# A nanobody against a loop and helix of the ribonuclease P protein

An arginine, flanked by an aspartate and a leucine, marked the loop at this site on the ribonuclease P protein component from Dermabacteraceae.

Target sequence: MRAASRLRHNDDFRLTTRQGVSAARSHVVVHLAILSSPEVKRIQEEPRVGFVVSKKVGNSVVRSRTKRRLREIMRARLDRLPAYATVVVRTRAGINDIGHDTLVSEVDSALTSALGKLAKRNATHEGTRG

Starting nanobody (VHH): QVQLQESGGGLVQAGGSLRLSCTTSGLTFSNTLMSWFRQAPGEEREFVGAIVAKDGNTDYADSVKGRFTISRDNAKNTFYLQMNSLKTEDTAVYYCAALRLSGGGPPERWFYWGQGTQVTVSS

A model of the two together, with the target as the first chain:
């Protein structure tokens, strides 16, 4: 995954998780926000993705492998994200016990759900985004 | 110019089925999340479900899961909502909506609405 597609700063992680929409599945939570308002410090049109791997997942080797699995899955899905999107993928318990196809299915389902929730949010406000 | 046009609405008895269509123009279809919403009089618009055009991944509101199916025909730039086992509480104006999934130029408008089609379910 290119450096420009990585969410890097704690403030952007916090904005995405606290102000964005979210969808949970058995082993992942996907947070999605549009960070395009004038109050945002780091506005970027290209989507960015960050990962939160809990220490409960395992030791540093296990956590690094888990993060690599999620990064590879999300690298192939950048074209599903609207402009100015930020995504945070958070692990849940048991993620090391499931196969690749199951994890992909959960990420795809959660991402689709988060996108739908973003669409609902826009419908409620009837707003134009800049 | 982006246009979305719903069709297929009408009157149907409870337990029946109906298929709505949403034809799109002015969008790069493969870079679209298509959503269906509905709105009964005096209510806010309710999310019904969504599909990612590129790969067909779907999500549905709990109230319709198992009864409604969203699909697409990429060659026709068309999305469908198949509604089965209809209930009187499904009566609403149904809207298709499109969210652009890839960016380019100023993002002044990410989200587009159709004009709506009436679905009435009689007991």
């Amino acid at each position: 995954m290119r450096a420009a597609s990585r969410l890097r700063h704690n403030d952007d992680f916090r904005l995405t998780t606290r102000q964005g929409v979210s969808a949970a599945r058995s082993h992942v939570v996907v947070h999605l926000a549009i960070l395009s308002s004038p109050e945002v410090k780091r506005i970027q049109e290209e989507p960015r993705v960050g990962f939160v791997v809990s220490k409960k997942v395992g030791n540093s080797v296990v956590r690094s492998r888990t993060k690599r699995r999620l990064r590879e899955i999300m690298r192939a899905r950048l074209d599903r994200l609207p402009a100015y999107a930020t995504v945070v993928v958070r692990t849940r318990a048991g993620i090391n016990d499931i196969g690749h196809d199951t994890l992909v299915s959960e990420v795809d389902s959660a991402l689709t759900s988060a996108l739908g929730k973003l669409a609902k949010r826009n419908a409620t406000h009837e707003g134009t985004r800049g | 110019q982006v246009q979305l046009q719903e069709s297929g609405g009408g009157l149907v008895q409870a337990g029946g089925s109906l298929r709505l269509s949403c034809t799109t123009s002015g969008l790069t279809f493969s870079n679209t999340l298509m959503s269906w919403f509905r709105q009964a009089p005096g209510e806010e618009r309710e999310f019904v479900g969504a599909i990612v055009a590129k790969d067909g991944n779907t999500d549905y509101a709990d109230s319709v899961k198992g009864r409604f199916t969203i699909s697409r025909d990429n060659a026709k730039n068309t999305f469908y909502l198949q509604m089965n086992s209809l209930k009187t509480e499904d009566t609403a104006v149904y809207y298709c909506a499109a969210l652009r999934l890839s960016g380019g130029g100023p993002p002044e408008r990410w989200f587009y609405w159709g004009q709506g089609t009436q679905v009435t379910v009689s007991s």

Residues were numbered sequentially along each chain, not by an antibody scheme. Every structure and outcome here was computed, and none was confirmed by experiment.

At the start, the binder's CDR2 formed salt bridges with target Arg25, Asp79 and Arg80. Its framework, CDR1 and CDR3 lay along the target helix spanning Asp108 to Ala123, and CDR3 also reached the loop. Each candidate was made from the current lead and compared with it.

## CDR3 and CDR2 around target Arg80

With serine in place of Leu101 and histidine in place of Arg109, the binder's predicted hold on the target was far weaker. Leu101 had rested against target Arg80 and Leu115, while Arg109 had no steady partner. The candidate could not be placed reliably. Lost hydrophobic packing was a plausible cause, but the changes were not separated.

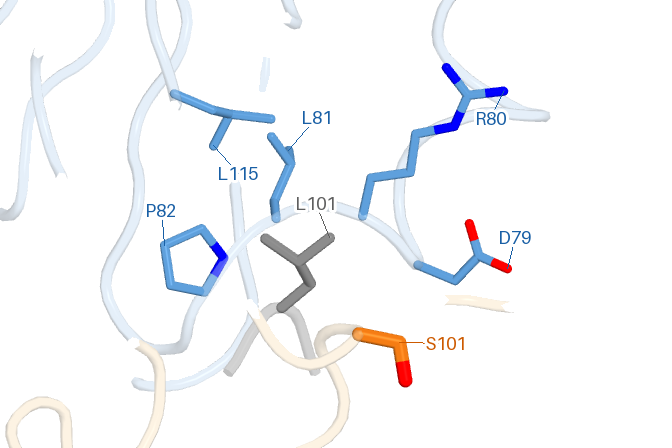
Serine (orange) in place of binder Leu101 (gray), with target residues including Arg80 and Leu115 in blue. Each close-up shows one of several predicted models, with close polar atoms joined by dashes; the text follows the consensus of the predictions, so the two can differ.

Swapping in arginine in place of Asn57 was predicted to leave a much weaker binder. Asn57 had touched target Asp108, and no dependable binding arrangement emerged without it. Arginine can pair with aspartate, but its length or the nearby positive charge of target Arg80 may have interfered.

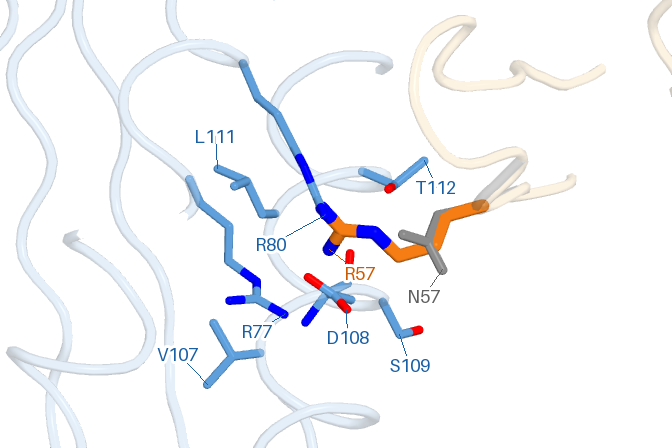
Arginine in place of binder Asn57, laid onto the earlier pose beside target Arg77, Arg80 and Asp108.

Asparagine in place of Val52, with glutamine in place of Asp59, was likely very detrimental to binding. Both original residues had contacted target Thr112, and Asp59 had also formed a salt bridge with target Arg25 and a hydrogen bond with target Ser113. The new complex was too uncertain to blame either change.

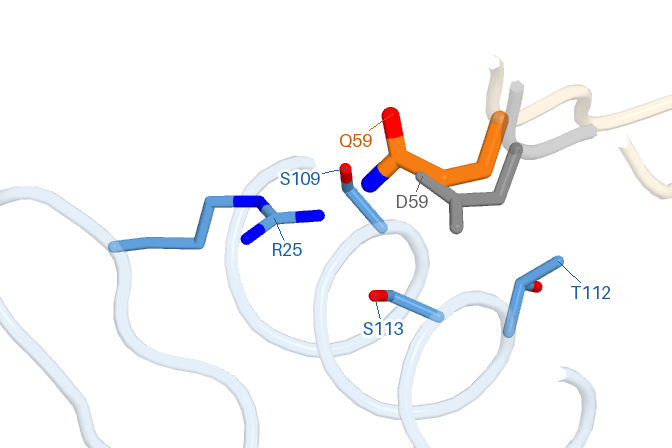
Glutamine in place of binder Asp59, near target Arg25, Thr112 and Ser113.

Given isoleucine in place of Leu101, modelled binding dropped. No trustworthy placement succeeded leucine's packing against target Arg80 and Leu115. Isoleucine is similarly hydrophobic but branches closer to the backbone, which suggested that shape mattered here.

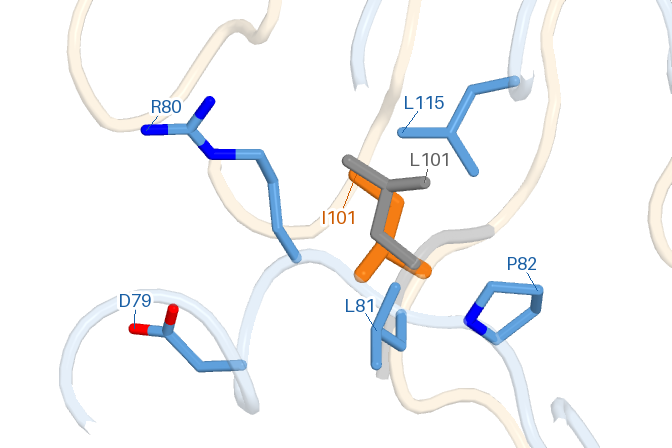
Isoleucine in place of binder Leu101, near target Arg80, Pro82 and Leu115.

## CDR2 and CDR1 across the loop and helix

With serine installed in place of Lys54, the candidate was predicted to be an inferior binder. Lysine had formed a salt bridge with target Asp79, which a short, neutral serine cannot supply. That probably contributed, although the new geometry was unresolved.

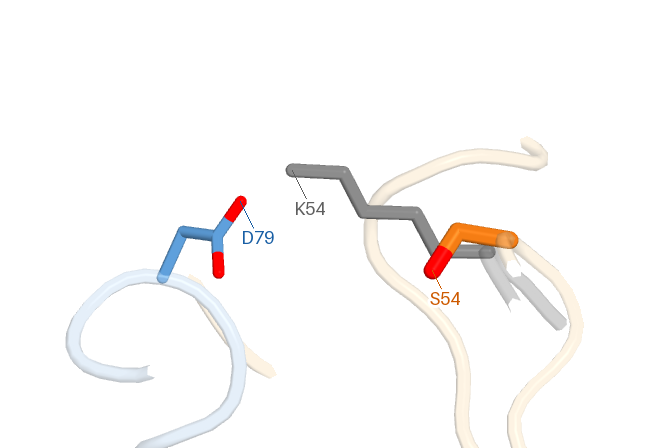
Serine in place of binder Lys54, with target Asp79.

Given tyrosine in place of Leu33, the candidate was expected to fall short of the current lead. Leucine had sat against target Leu115, whereas tyrosine's contacts could not be established. The larger ring may have fitted poorly against the helix.

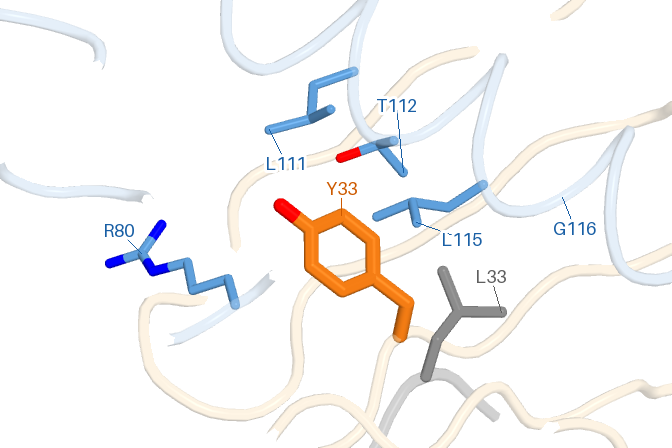
Tyrosine in place of binder Leu33, near target Thr112, Leu115 and Gly116.

With leucine in place of Asp59, the computed hold was weaker, and the binder's position became uncertain. Leucine could reproduce neither the salt bridge to target Arg25 nor the hydrogen bond to target Ser113, a possible reason for the decline. The starting design remained the current lead.

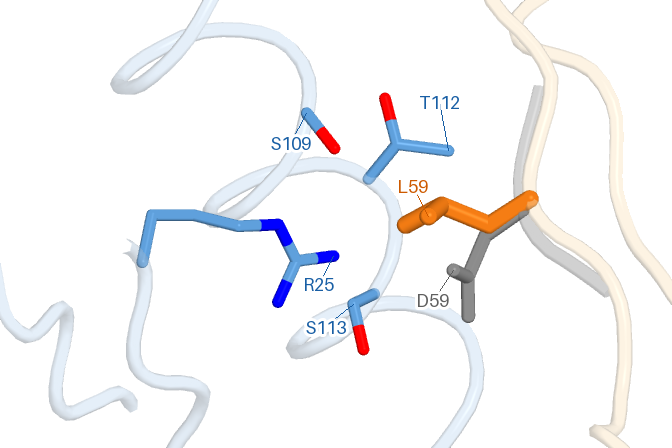
Leucine in place of binder Asp59, laid onto the earlier pose beside target Arg25, Thr112 and Ser113.

## CDR3 between the loop and the far end of the helix

Swapping in alanine in place of Ser102 was predicted to give a far stronger binder. Serine had only grazed target Asp79 and Leu81. Alanine settled against Asp79, and its backbone hydrogen-bonded to that of Leu81. Binder Leu101 also gained target Pro82, and the backbone of binder Gly105 bonded to target Glu45. Removing the hydroxyl may have let the two backbones approach without burying an unpaired polar group. This candidate became the current lead.

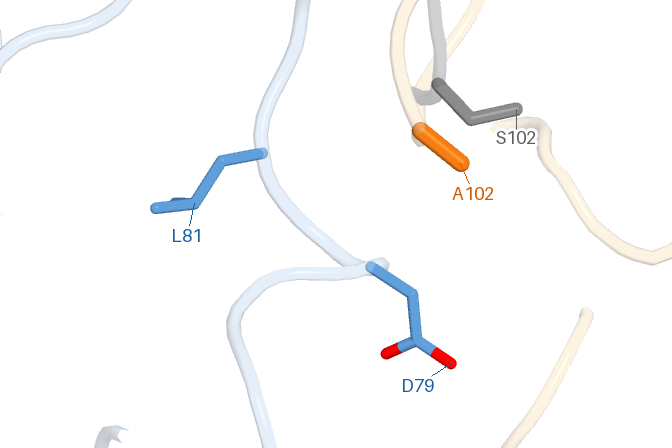
Alanine in place of binder Ser102, with target Asp79 and Leu81.

Leucine in place of Trp110 was likely beneficial for binding, and it was carried forward. Both side chains met target Ile34, so the new contacts lay elsewhere: binder Leu99 reached target Pro82, and binder Phe111 reached target Leu118. A smaller hydrophobic residue perhaps allowed its neighbours to sit closer.

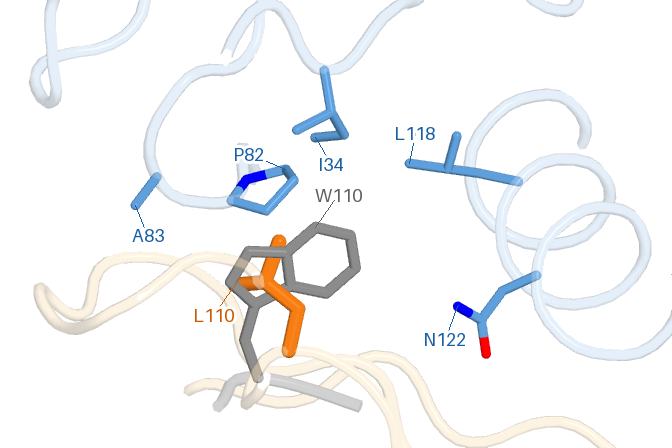
Leucine in place of binder Trp110, near target Ile34, Pro82 and Leu118.

Given leucine in place of Gly103 and proline in place of Gly105, predicted binding dropped. Gly103 had merely brushed target Ala83, whereas leucine met target Pro47 and Leu78. Proline, which has no backbone NH, lost the hydrogen bond to target Glu45, and contact with target Tyr84 passed from binder Pro107 to Pro106. The added packing may not have repaid the loss of flexible glycines.

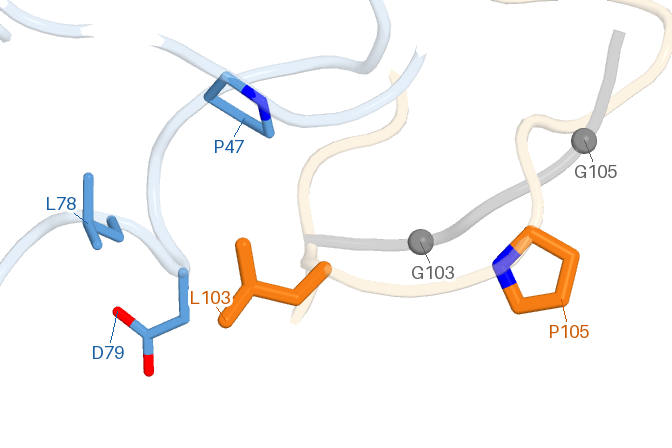
Leucine in place of binder Gly103 and proline in place of Gly105, with the old binder laid onto the new pose near target Pro47, Leu78 and Asp79.

Given methionine in place of Leu99 and leucine in place of Phe111, the candidate was expected to surpass the current lead. Methionine kept target Pro82 and added target Leu118 and Ala119, spanning loop and helix. Position 111 kept target Ala119 and Asn122 but exchanged Leu118 for Ala123. Binder Leu110 gained target Leu118 and Asn122, and binder Ala102 added a backbone hydrogen bond with target Asp79. The aliphatic side chains seemed to fit together better, and both changes were kept.

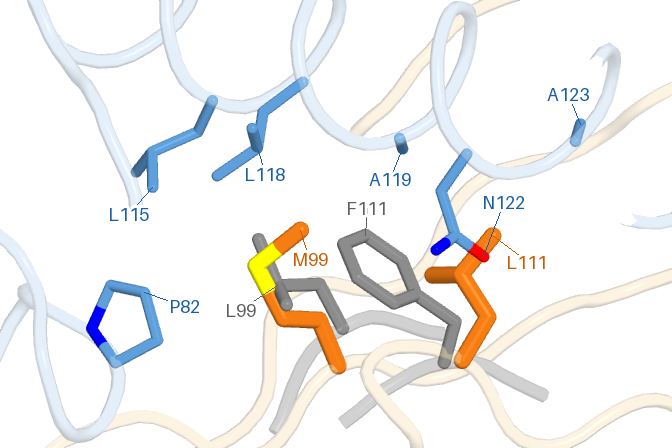
Methionine in place of binder Leu99 and leucine in place of Phe111, near target Pro82, Leu118, Ala119 and Ala123.

With arginine in place of Gly105, the modelled hold was essentially unchanged, and the current lead stayed. Glycine by then only skimmed target Ala83 and Tyr84. Arginine scarcely reached target Glu45 and formed no salt bridge, while binder Pro107 lost target Tyr84 at no evident net cost.

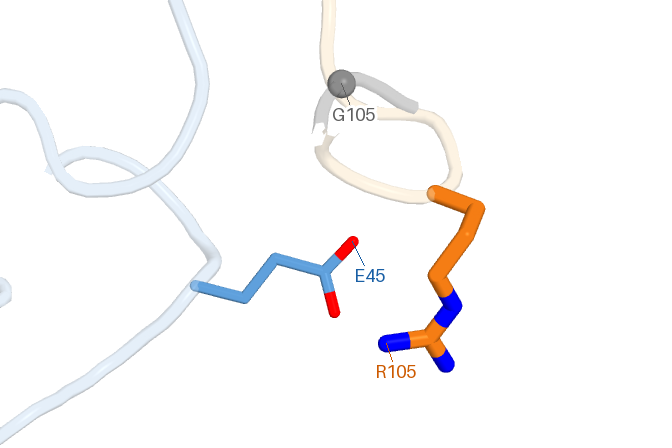
Arginine in place of binder Gly105, with the old binder laid onto the new pose near target Glu45.

## The helix face

Swapping in histidine in place of Asn57 was predicted to leave an about equally good binder. Asparagine now lay against target Thr112. Histidine kept that contact and added packing and a hydrogen bond with target Asp108. The contacts did not explain the lack of gain, and the change was not kept.

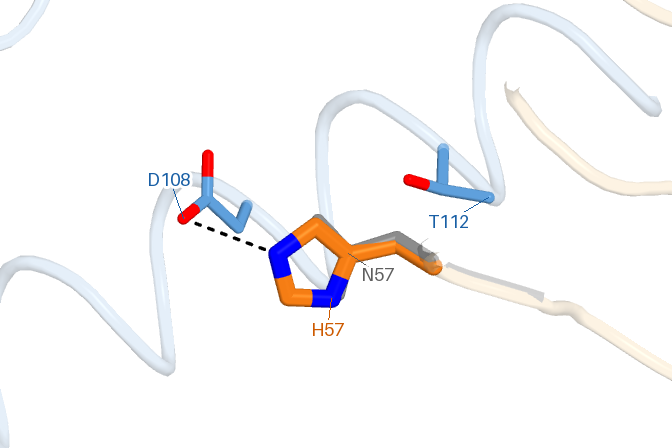
Histidine in place of binder Asn57, with target Asp108 and Thr112.

Tyrosine in place of Leu33, with glutamine in place of Leu110, was likely detrimental to binding. Tyrosine retained target Leu115 and hydrogen-bonded to the backbone of target Thr112 and Gly116, but those residues lost contact with binder Asp59 and Phe47, respectively. Glutamine kept target Asn122 while giving up target Ile34 and Leu118. Either crowding at the helix or lost hydrophobic contact could have been responsible.

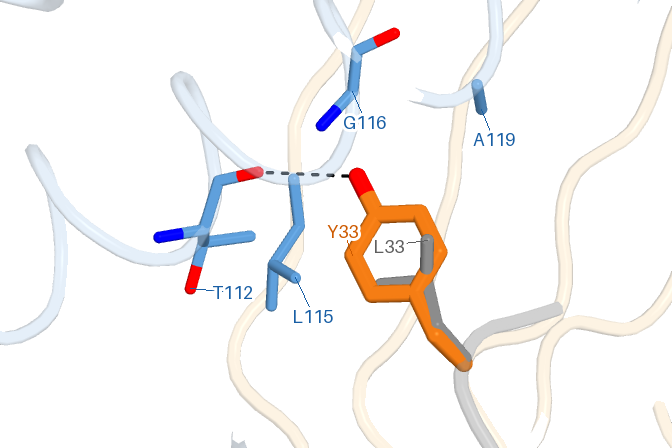
Tyrosine in place of binder Leu33, near target Thr112, Leu115, Gly116 and Ala119.

Given phenylalanine back in place of Leu111, computed binding dropped. Leucine had touched target Ala119, Asn122 and Ala123, but the ring kept only Asn122. Despite some new contacts elsewhere, binder Met99 lost target Ala119, binder Leu110 lost target Leu118, and binder Ala102 lost its backbone bond to target Asp79. This reversal isolated a benefit of Leu111 alongside Met99, perhaps from seating CDR3 more closely.

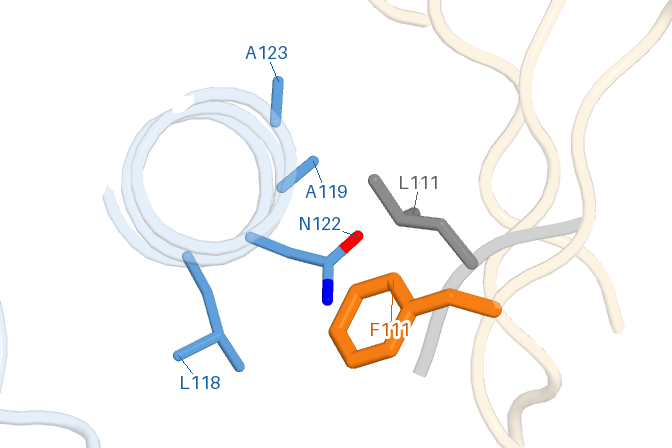
Phenylalanine in place of binder Leu111, near target Ala119, Asn122 and Ala123.

With tyrosine installed in place of Asn57 and asparagine in place of Asp59, the candidate was predicted to be a far inferior binder. Position 57 moved from target Thr112 to Arg80, and position 59 kept target Thr112 but lost Ser113. The whole binder shifted, separating its Phe37, Phe47 and Lys54 from their packing with target Ala123, Lys120 and Asp79, respectively. That wider disturbance probably accounted for the size of the loss.

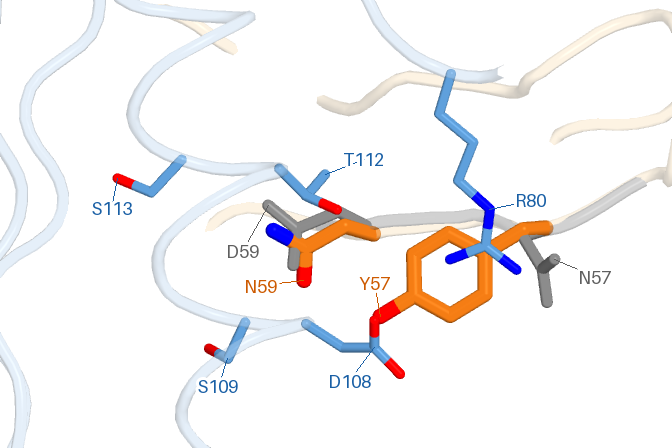
Tyrosine in place of binder Asn57 and asparagine in place of Asp59, with the old binder laid onto the new pose near target Arg80, Thr112 and Ser113.

## The target loop from Asp79 to Tyr84

Given tyrosine in place of Lys54, the candidate was expected to bind less well than the current lead. The salt bridge with target Asp79 gave way to packing against target Arg80. Binder Asp55 and Asp59 lost packing with target Arg80 and Thr112, respectively, and binder Leu101 traded target Pro82 for Leu115. As with serine earlier, the missing positive charge was a likely cause.

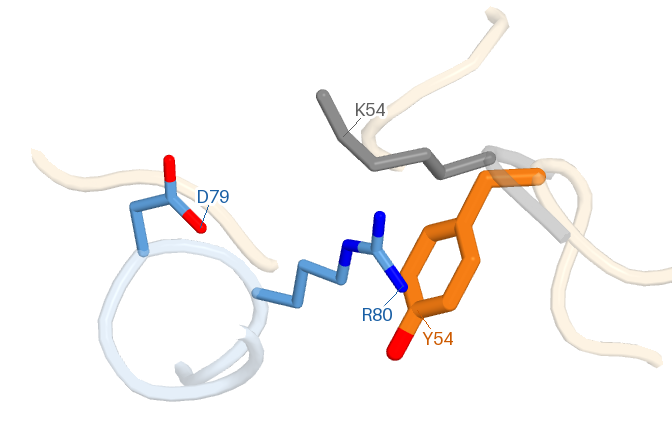
Tyrosine in place of binder Lys54, with target Asp79 and Arg80.

With isoleucine in place of Ala102 and leucine in place of Pro107, the predicted hold was weaker. Isoleucine added target Pro47 and Ala83 and kept the backbone bond to target Leu81, but lost the one to target Asp79. Leucine retained target Tyr84 and also reached Ala83. Extra bulk may have disturbed the backbone pairing, although neither change was tried alone.

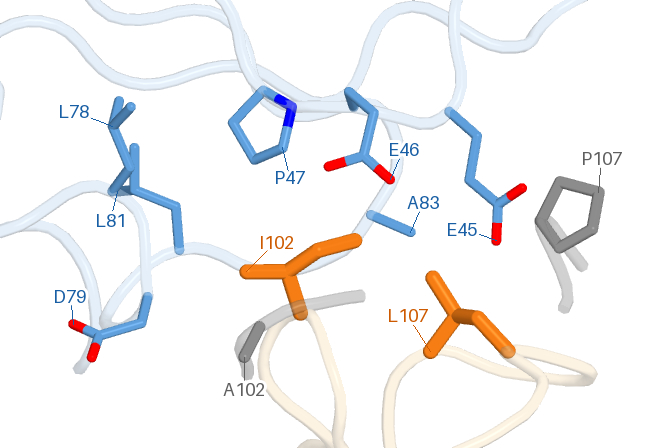
Isoleucine in place of binder Ala102 and leucine in place of Pro107, near target Pro47, Asp79, Leu81 and Ala83.

## The whole interface

The best design carried methionine in place of Leu99, alanine in place of Ser102, and leucine in place of both Trp110 and Phe111. It was predicted to bind far better than the start, with a confidently modelled interface.

Final sequence: QVQLQESGGGLVQAGGSLRLSCTTSGLTFSNTLMSWFRQAPGEEREFVGAIVAKDGNTDYADSVKGRFTISRDNAKNTFYLQMNSLKTEDTAVYYCAAMRLAGGGPPERLLYWGQGTQVTVSS

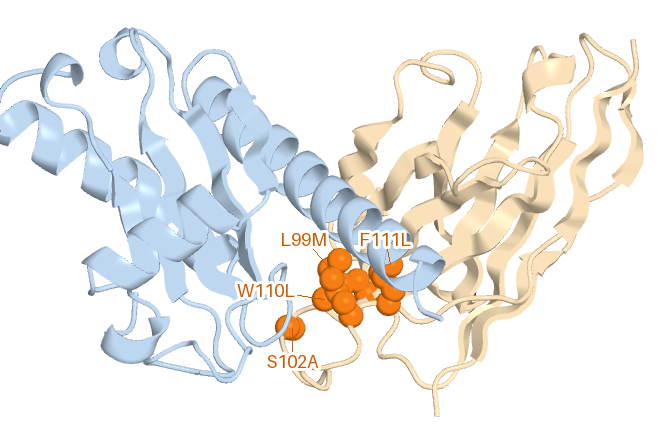
The final complex, with the target pale blue, the binder pale orange and side chains that differ from the start as orange spheres.

At the target loop, the predictions favoured a small alanine at binder position 102, its backbone paired with target Asp79 and Leu81, and leucine at 101 against target Arg80 to Pro82. Toward the helix, they favoured leucine over the aromatic residues tried at binder positions 110 and 111. Binder Met99 bridged loop and helix, though its own contribution was never isolated.

Elsewhere, they favoured keeping binder Lys54 positively charged opposite target Asp79, binder Leu33 on target Leu115, and binder Asp59 beside target Thr112 and Ser113, even though its initial salt bridge did not persist. Binder position 57 accepted asparagine or histidine. The binder's Asp55, paired with target Arg80, and its framework Phe37, Phe47 and Trp113 along the helix were never varied.

The predictions disfavoured isoleucine at binder position 101, tyrosine at 33, arginine at 57, and the neutral replacements tried at 54 and 59. Overall, they favoured compact hydrophobic side chains that preserved the backbone pairing over bulkier ones that merely added local contacts.